Mutations in a minibinder designed against a bacterial tetratricopeptide repeat protein

Target, a bacterial tetratricopeptide repeat protein: MSTETHTNASEEPVQASVSLGVADLLKEGDGLAREKKWSEALERYRAAVAFEPANAHIHFLIGSCHFKLNEGPQAREALFRAVSLDPANEKIRTWIYRITGMYPGGQVPEA

Starting binder: SYELYMKILHYGLDAAFDLGFDSPQGNEMLRLFNKAMDAVVEGKSEEEVLALFDELKAYVERAKAEQAAAAQ

Here is the predicted structure of the unmutated complex.
């Protein structure tokens, strides 16, 4: 018997620290962001990304928080990381385009 | 204008957090948001942009009400 996933089904589970921890942290972060508590949301998203460093959505949320905090360089870094991790994600690309004034891949519309 | 672009951008991002980025309502909000943002970028009149912004705001208020009712 290699995995203890059976005991996890009871309550806390296999890889619970990875799966359930991330989901809980994202839920808390989203709630804080809806309250416009951007710094506190960012803390939750940063904790989440430590468990899943290649999760494009979490990097996008981090960049969005930095943007709301008027922290442009940090926002750009996180947003470009998100697009590099999931370049086919149209929603991420759209938001990054609007936030940075540049569509990933080079074209900047000018009014 | 740049000011109107930023105002709509901040509003839309707030709405995305409120409605959920992956929710059906968040997806429709994004469409209306992009319509208003495109109008700014394309140099449409301020009157036209503000009308699109009002349409976006009206949808977001309805969507929030729908989600609140569903959470009952």

All structures and effects described here were computed from models of the complex, and none was measured.

Round 1 introduced F17W into the first helix of the starting binder, the initial reference, where F17 lay against target A33, W38, L61 and S64. The variant was expected to be a much weaker binder. W17 kept these neighbours, reached target C65 and made a backbone hydrogen bond to R34, so the contacts did not explain the loss.

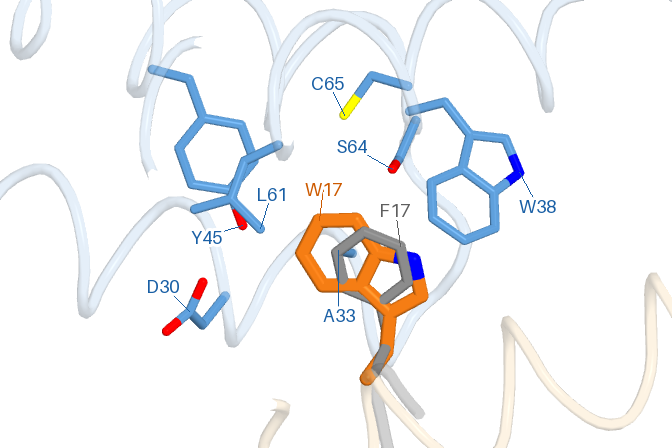
F17W near target A33, W38, L61 and S64, with the old side chain gray, the new one orange and target residues blue. In every panel, a dashed line is a polar contact in that particular model; the description keeps to bonds found in a majority of the models.

Round 2 combined Y5P and L9Y in the same helix. Y5 had hydrogen-bonded to the backbone of target R98, and L9 had contacted F67, R98 and I99. A much weaker binder was predicted. P5 lost the hydrogen bond and touched target M102, while Y9 extended to W95 and M102. Proline may have disturbed the helix, or tyrosine may have crowded the site.

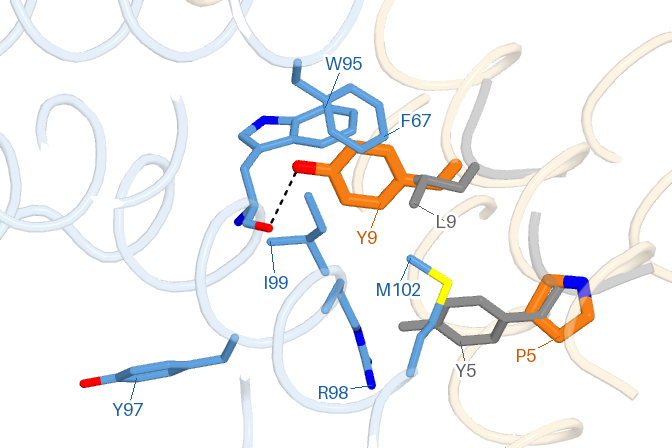
Y5P and L9Y near target F67, W95, R98, I99 and M102.

In round 3, A16E replaced an alanine resting on target W95, and N27D, in the second helix, replaced an asparagine hydrogen-bonded to target K91. The pair was expected to give a stronger binder and became the reference. E16 hydrogen-bonded to W95, and D27 formed a salt bridge with K91, which lost its bridge to binder D22. Acidic groups plausibly suited this lysine and the tryptophan NH, although the individual contributions were not separated.

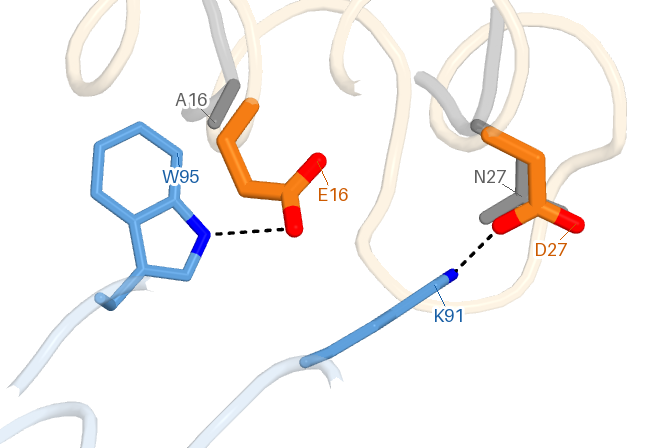
A16E and N27D with target K91 and W95.

Round 4 tested E16I, removing the glutamate that touched and hydrogen-bonded to target W95. This design was expected to be a weaker binder. Isoleucine still lay against the ring but could not accept a hydrogen bond, suggesting that the polar end of E16 was useful.

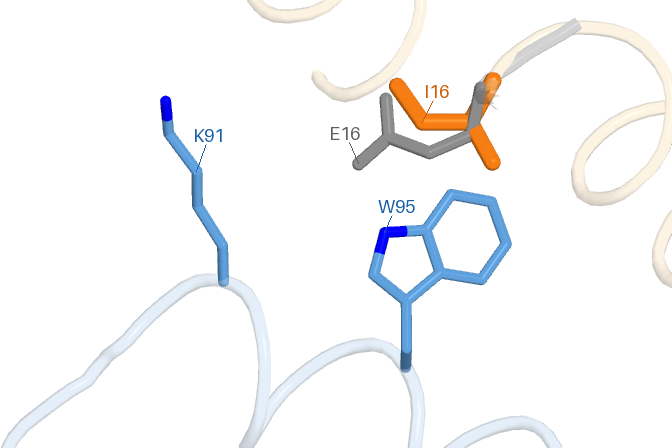
E16I beside target K91 and W95.

Round 5 paired Y5F, at the tyrosine bonded to the target R98 backbone, with G12A, at a glycine that only grazed target W95. Predicted binding was much weaker. A12 settled against W95, but F5 had little contact with R98. Loss of the tyrosine hydroxyl was a plausible cause, though it was not tested alone.

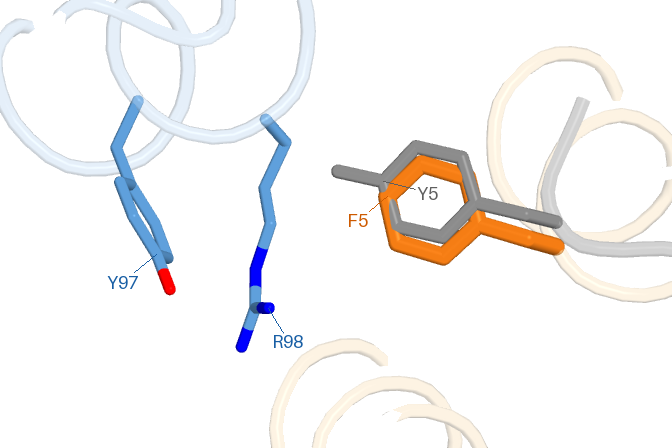
Y5F near target Y97 and R98.

Round 6 introduced F17L and D22L. In the reference, F17 contacted target A33, W38, Y45, L61 and S64, while the loop residue D22 scarcely reached K91. The result was expected to be a far weaker binder. L17 retained only W38 and S64, and L22 remained peripheral, so an underfilled pocket at position 17 seemed the likelier reason.

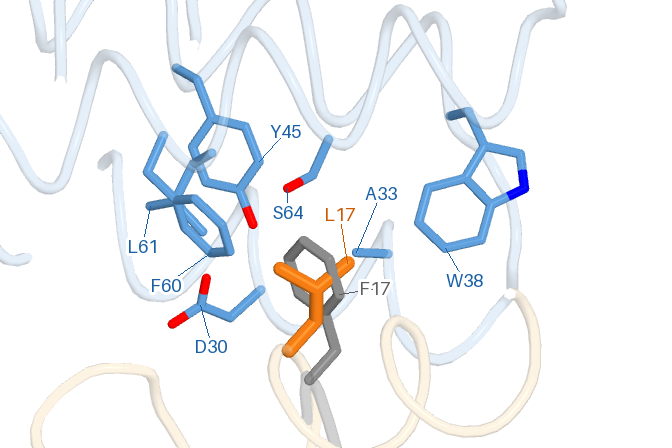
F17L among target A33, W38, Y45, L61 and S64.

In round 7, L13S replaced a leucine set among target S64, F67, K68 and W95, and D27E lengthened the acid paired with K91. Expected binding fell sharply. E27 preserved the salt bridge, whereas S13 touched only W95 and binder M6 lost target F67. The small, polar serine probably left a largely hydrophobic site poorly filled.

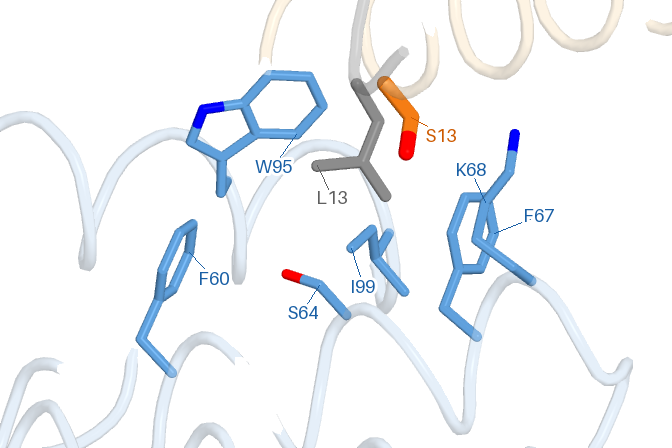
L13S with target S64, F67, K68 and W95.

Round 8 combined L13A and F17L, shortening the side chains that faced target F67 and W95, and A33 and W38, respectively. A far weaker binder was expected. The complex could not be modelled reliably, so new contacts were unknown, but too much buried hydrophobic surface may have been removed.

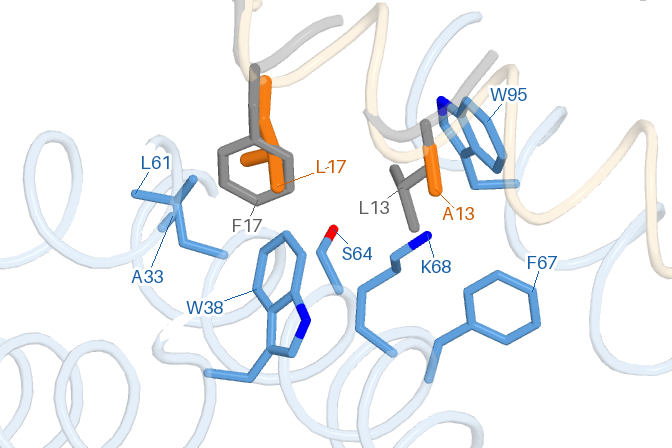
L13A and F17L with target A33, W38, F67 and W95.

Round 9 joined L13Q, again at the leucine facing target F67 and W95, with F21Y. The loop residue F21 had contacted target H57, F60 and L61, its backbone bonded to K91. This variant was also expected to be a much weaker binder. Q13 lost S64, Y21 lost L61, and the hydrogen bond from binder H10 to target K68 disappeared. Both mutations added polar groups to mostly nonpolar sites, and either could have been responsible.

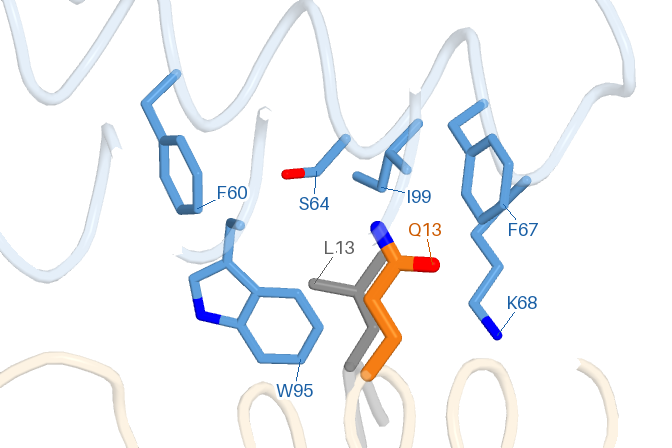
L13Q with target S64, F67, K68 and W95.

Round 10 revisited F17W, in the pocket around target W38 and L61, now with E16 and D27 present. It was expected to bind about as well as the reference and was not retained. W17 added contacts with target D30 and C65 and hydrogen-bonded to Y45. The contrast with round 1 suggested that tolerance for tryptophan depended on the surrounding binder sequence.

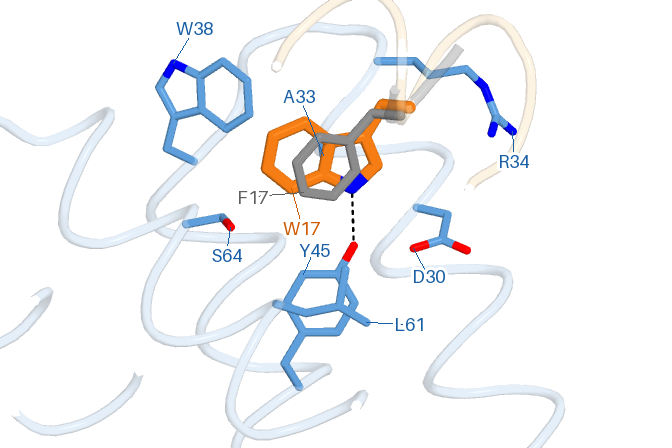
F17W among target D30, A33, W38, Y45 and L61.

Round 11 tested V41Q in the second helix, where valine made only marginal contact with target R98. Predicted binding was essentially unchanged, and the reference stood. Q41 hydrogen-bonded to target Y97 and R98, but such bonds at an interface edge may merely replace bonds to water.

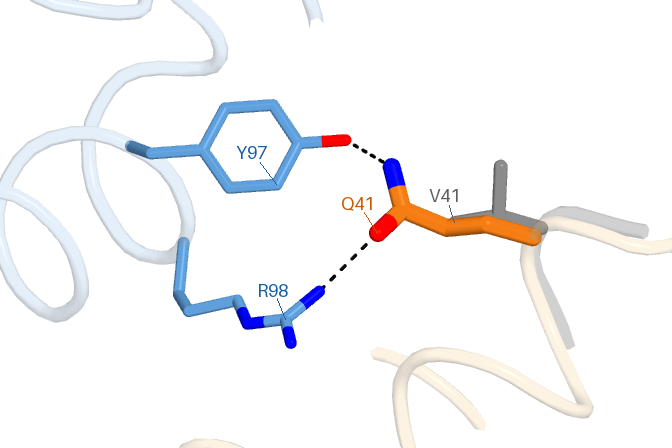
V41Q beside target Y97 and R98.

In round 12, F17Y and F21L altered the phenylalanines that lay against target W38 and Y45, and H57 and F60, respectively. The design was expected to be a far weaker binder. Y17 hydrogen-bonded to S64 but lost Y45, and L21 lost F60 and L61. A buried hydroxyl, reduced aromatic packing or both could have accounted for this.

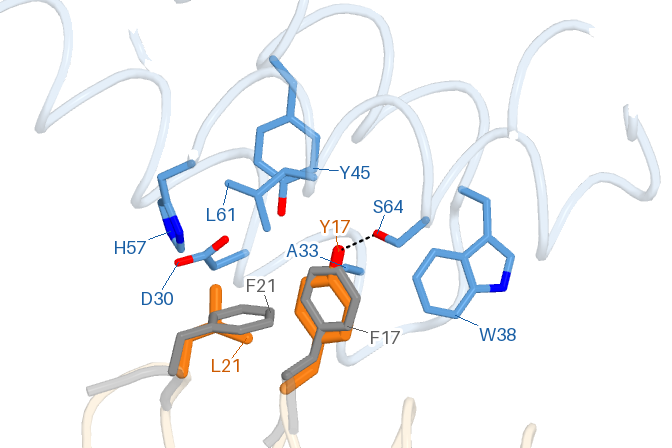
F17Y and F21L near target W38, Y45, H57, L61 and S64.

Round 13 introduced N34W at a second-helix asparagine hydrogen-bonded to target R98. A weaker binder was predicted. W34 lay against target T94 and R98, but the hydrogen bond vanished, as did the contact of binder F33 with R98. The bulky ring apparently disrupted the arrangement around the arginine.

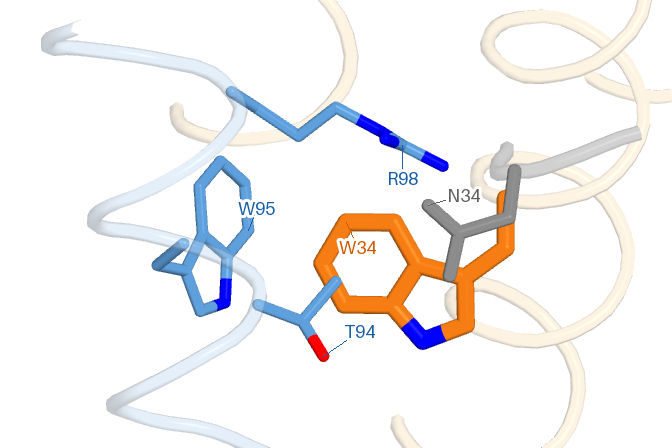
N34W with target T94, W95 and R98.

Round 14 tested L13F alone, at the leucine enclosed by target S64, F67, K68 and W95. It was expected to make a much weaker binder. F13 reached F60 and I99 but left F67, and binder H10 lost its backbone hydrogen bond to K68. The site thus seemed to depend on shape as well as hydrophobicity.

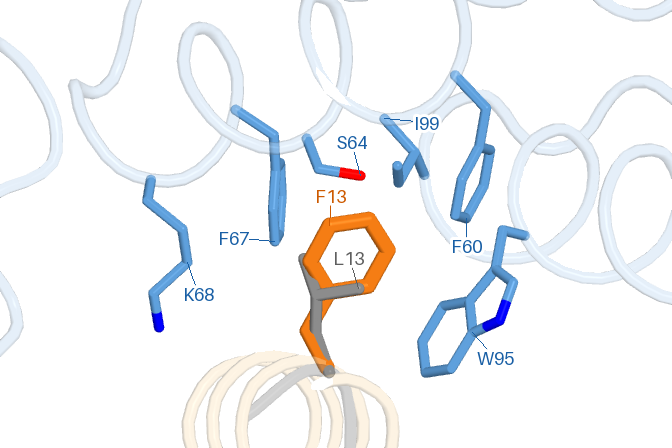
L13F among target F60, S64, F67, K68, W95 and I99.

Round 15 paired L13M, at that same leucine, with F21A, which removed the ring lying on target H57, F60 and L61. Again the prediction was for a far weaker binder. M13 kept the leucine's partners and added I99, while A21 hardly reached H57. The missing ring was the more evident defect, although a cost from methionine could not be excluded.

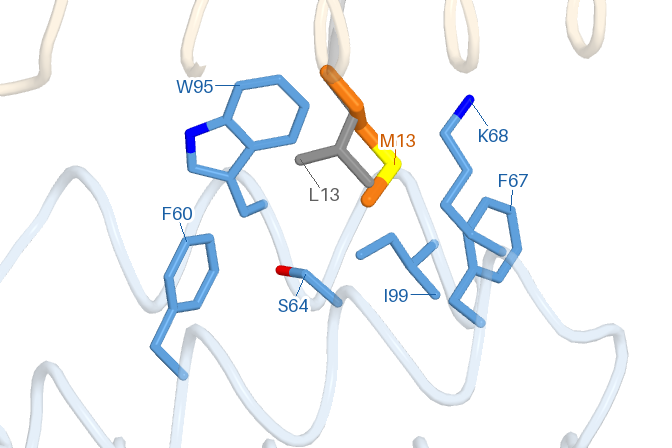
L13M among target S64, F67, K68, W95 and I99.

In round 16, L30F enlarged a second-helix leucine that rested on target K91 and W95. The variant was expected to be a stronger binder and became the reference. F30 kept both contacts and added T94, probably because its broad ring covered this surface more fully.

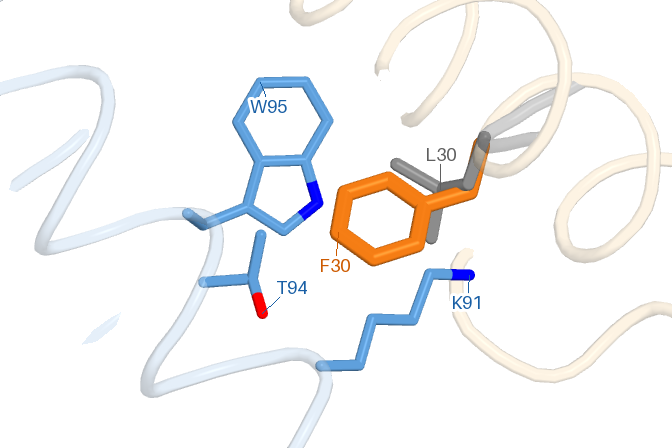
L30F against target K91, T94 and W95.

Round 17 tested G12A alone, where glycine lay just within reach of target W95. The design was expected to be a comparable binder, and the mutation was not kept. A12 likewise only brushed W95, although binder E16 gained a hydrogen bond to it. This pointed toward Y5F as the liability in round 5, albeit in a different background.

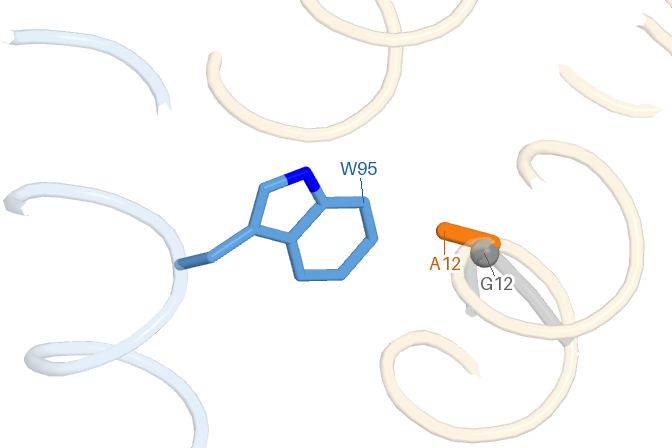
G12A beside target W95.

The best design, from round 16, carried A16E, N27D and L30F. It had a confidently modelled interface and was expected to be a much stronger binder than the starting sequence.

Final binder: SYELYMKILHYGLDAEFDLGFDSPQGDEMFRLFNKAMDAVVEGKSEEEVLALFDELKAYVERAKAEQAAAAQ

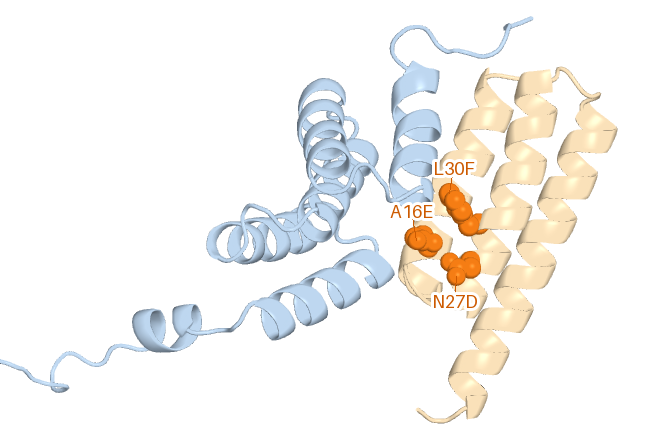
The final complex, with the target pale blue, the binder pale orange and side chains differing from the start as orange spheres.

Overall, the predictions favored closely fitted hydrophobic residues flanked by polar partners. On the binder, these were leucine at 13 against target F67 and W95, phenylalanine at 17 in the pocket around W38 and L61, and phenylalanine at 21 against H57 and F60, although position 21 was never varied alone. Phenylalanine at 30 suited target K91, T94 and W95. The acids E16 and D27 were favored together, and both formed salt bridges with K91 in the final model. Binder Y5 and N34 appeared worth keeping as hydrogen-bond partners of target R98.

The predictions disfavored designs with smaller or more polar residues at 13, 17 or 21, as well as phenylalanine at 13, isoleucine at 16 and tryptophan at 34. Tryptophan at 17 was neutral at best, and added hydrogen bonds at 41 brought no expected benefit.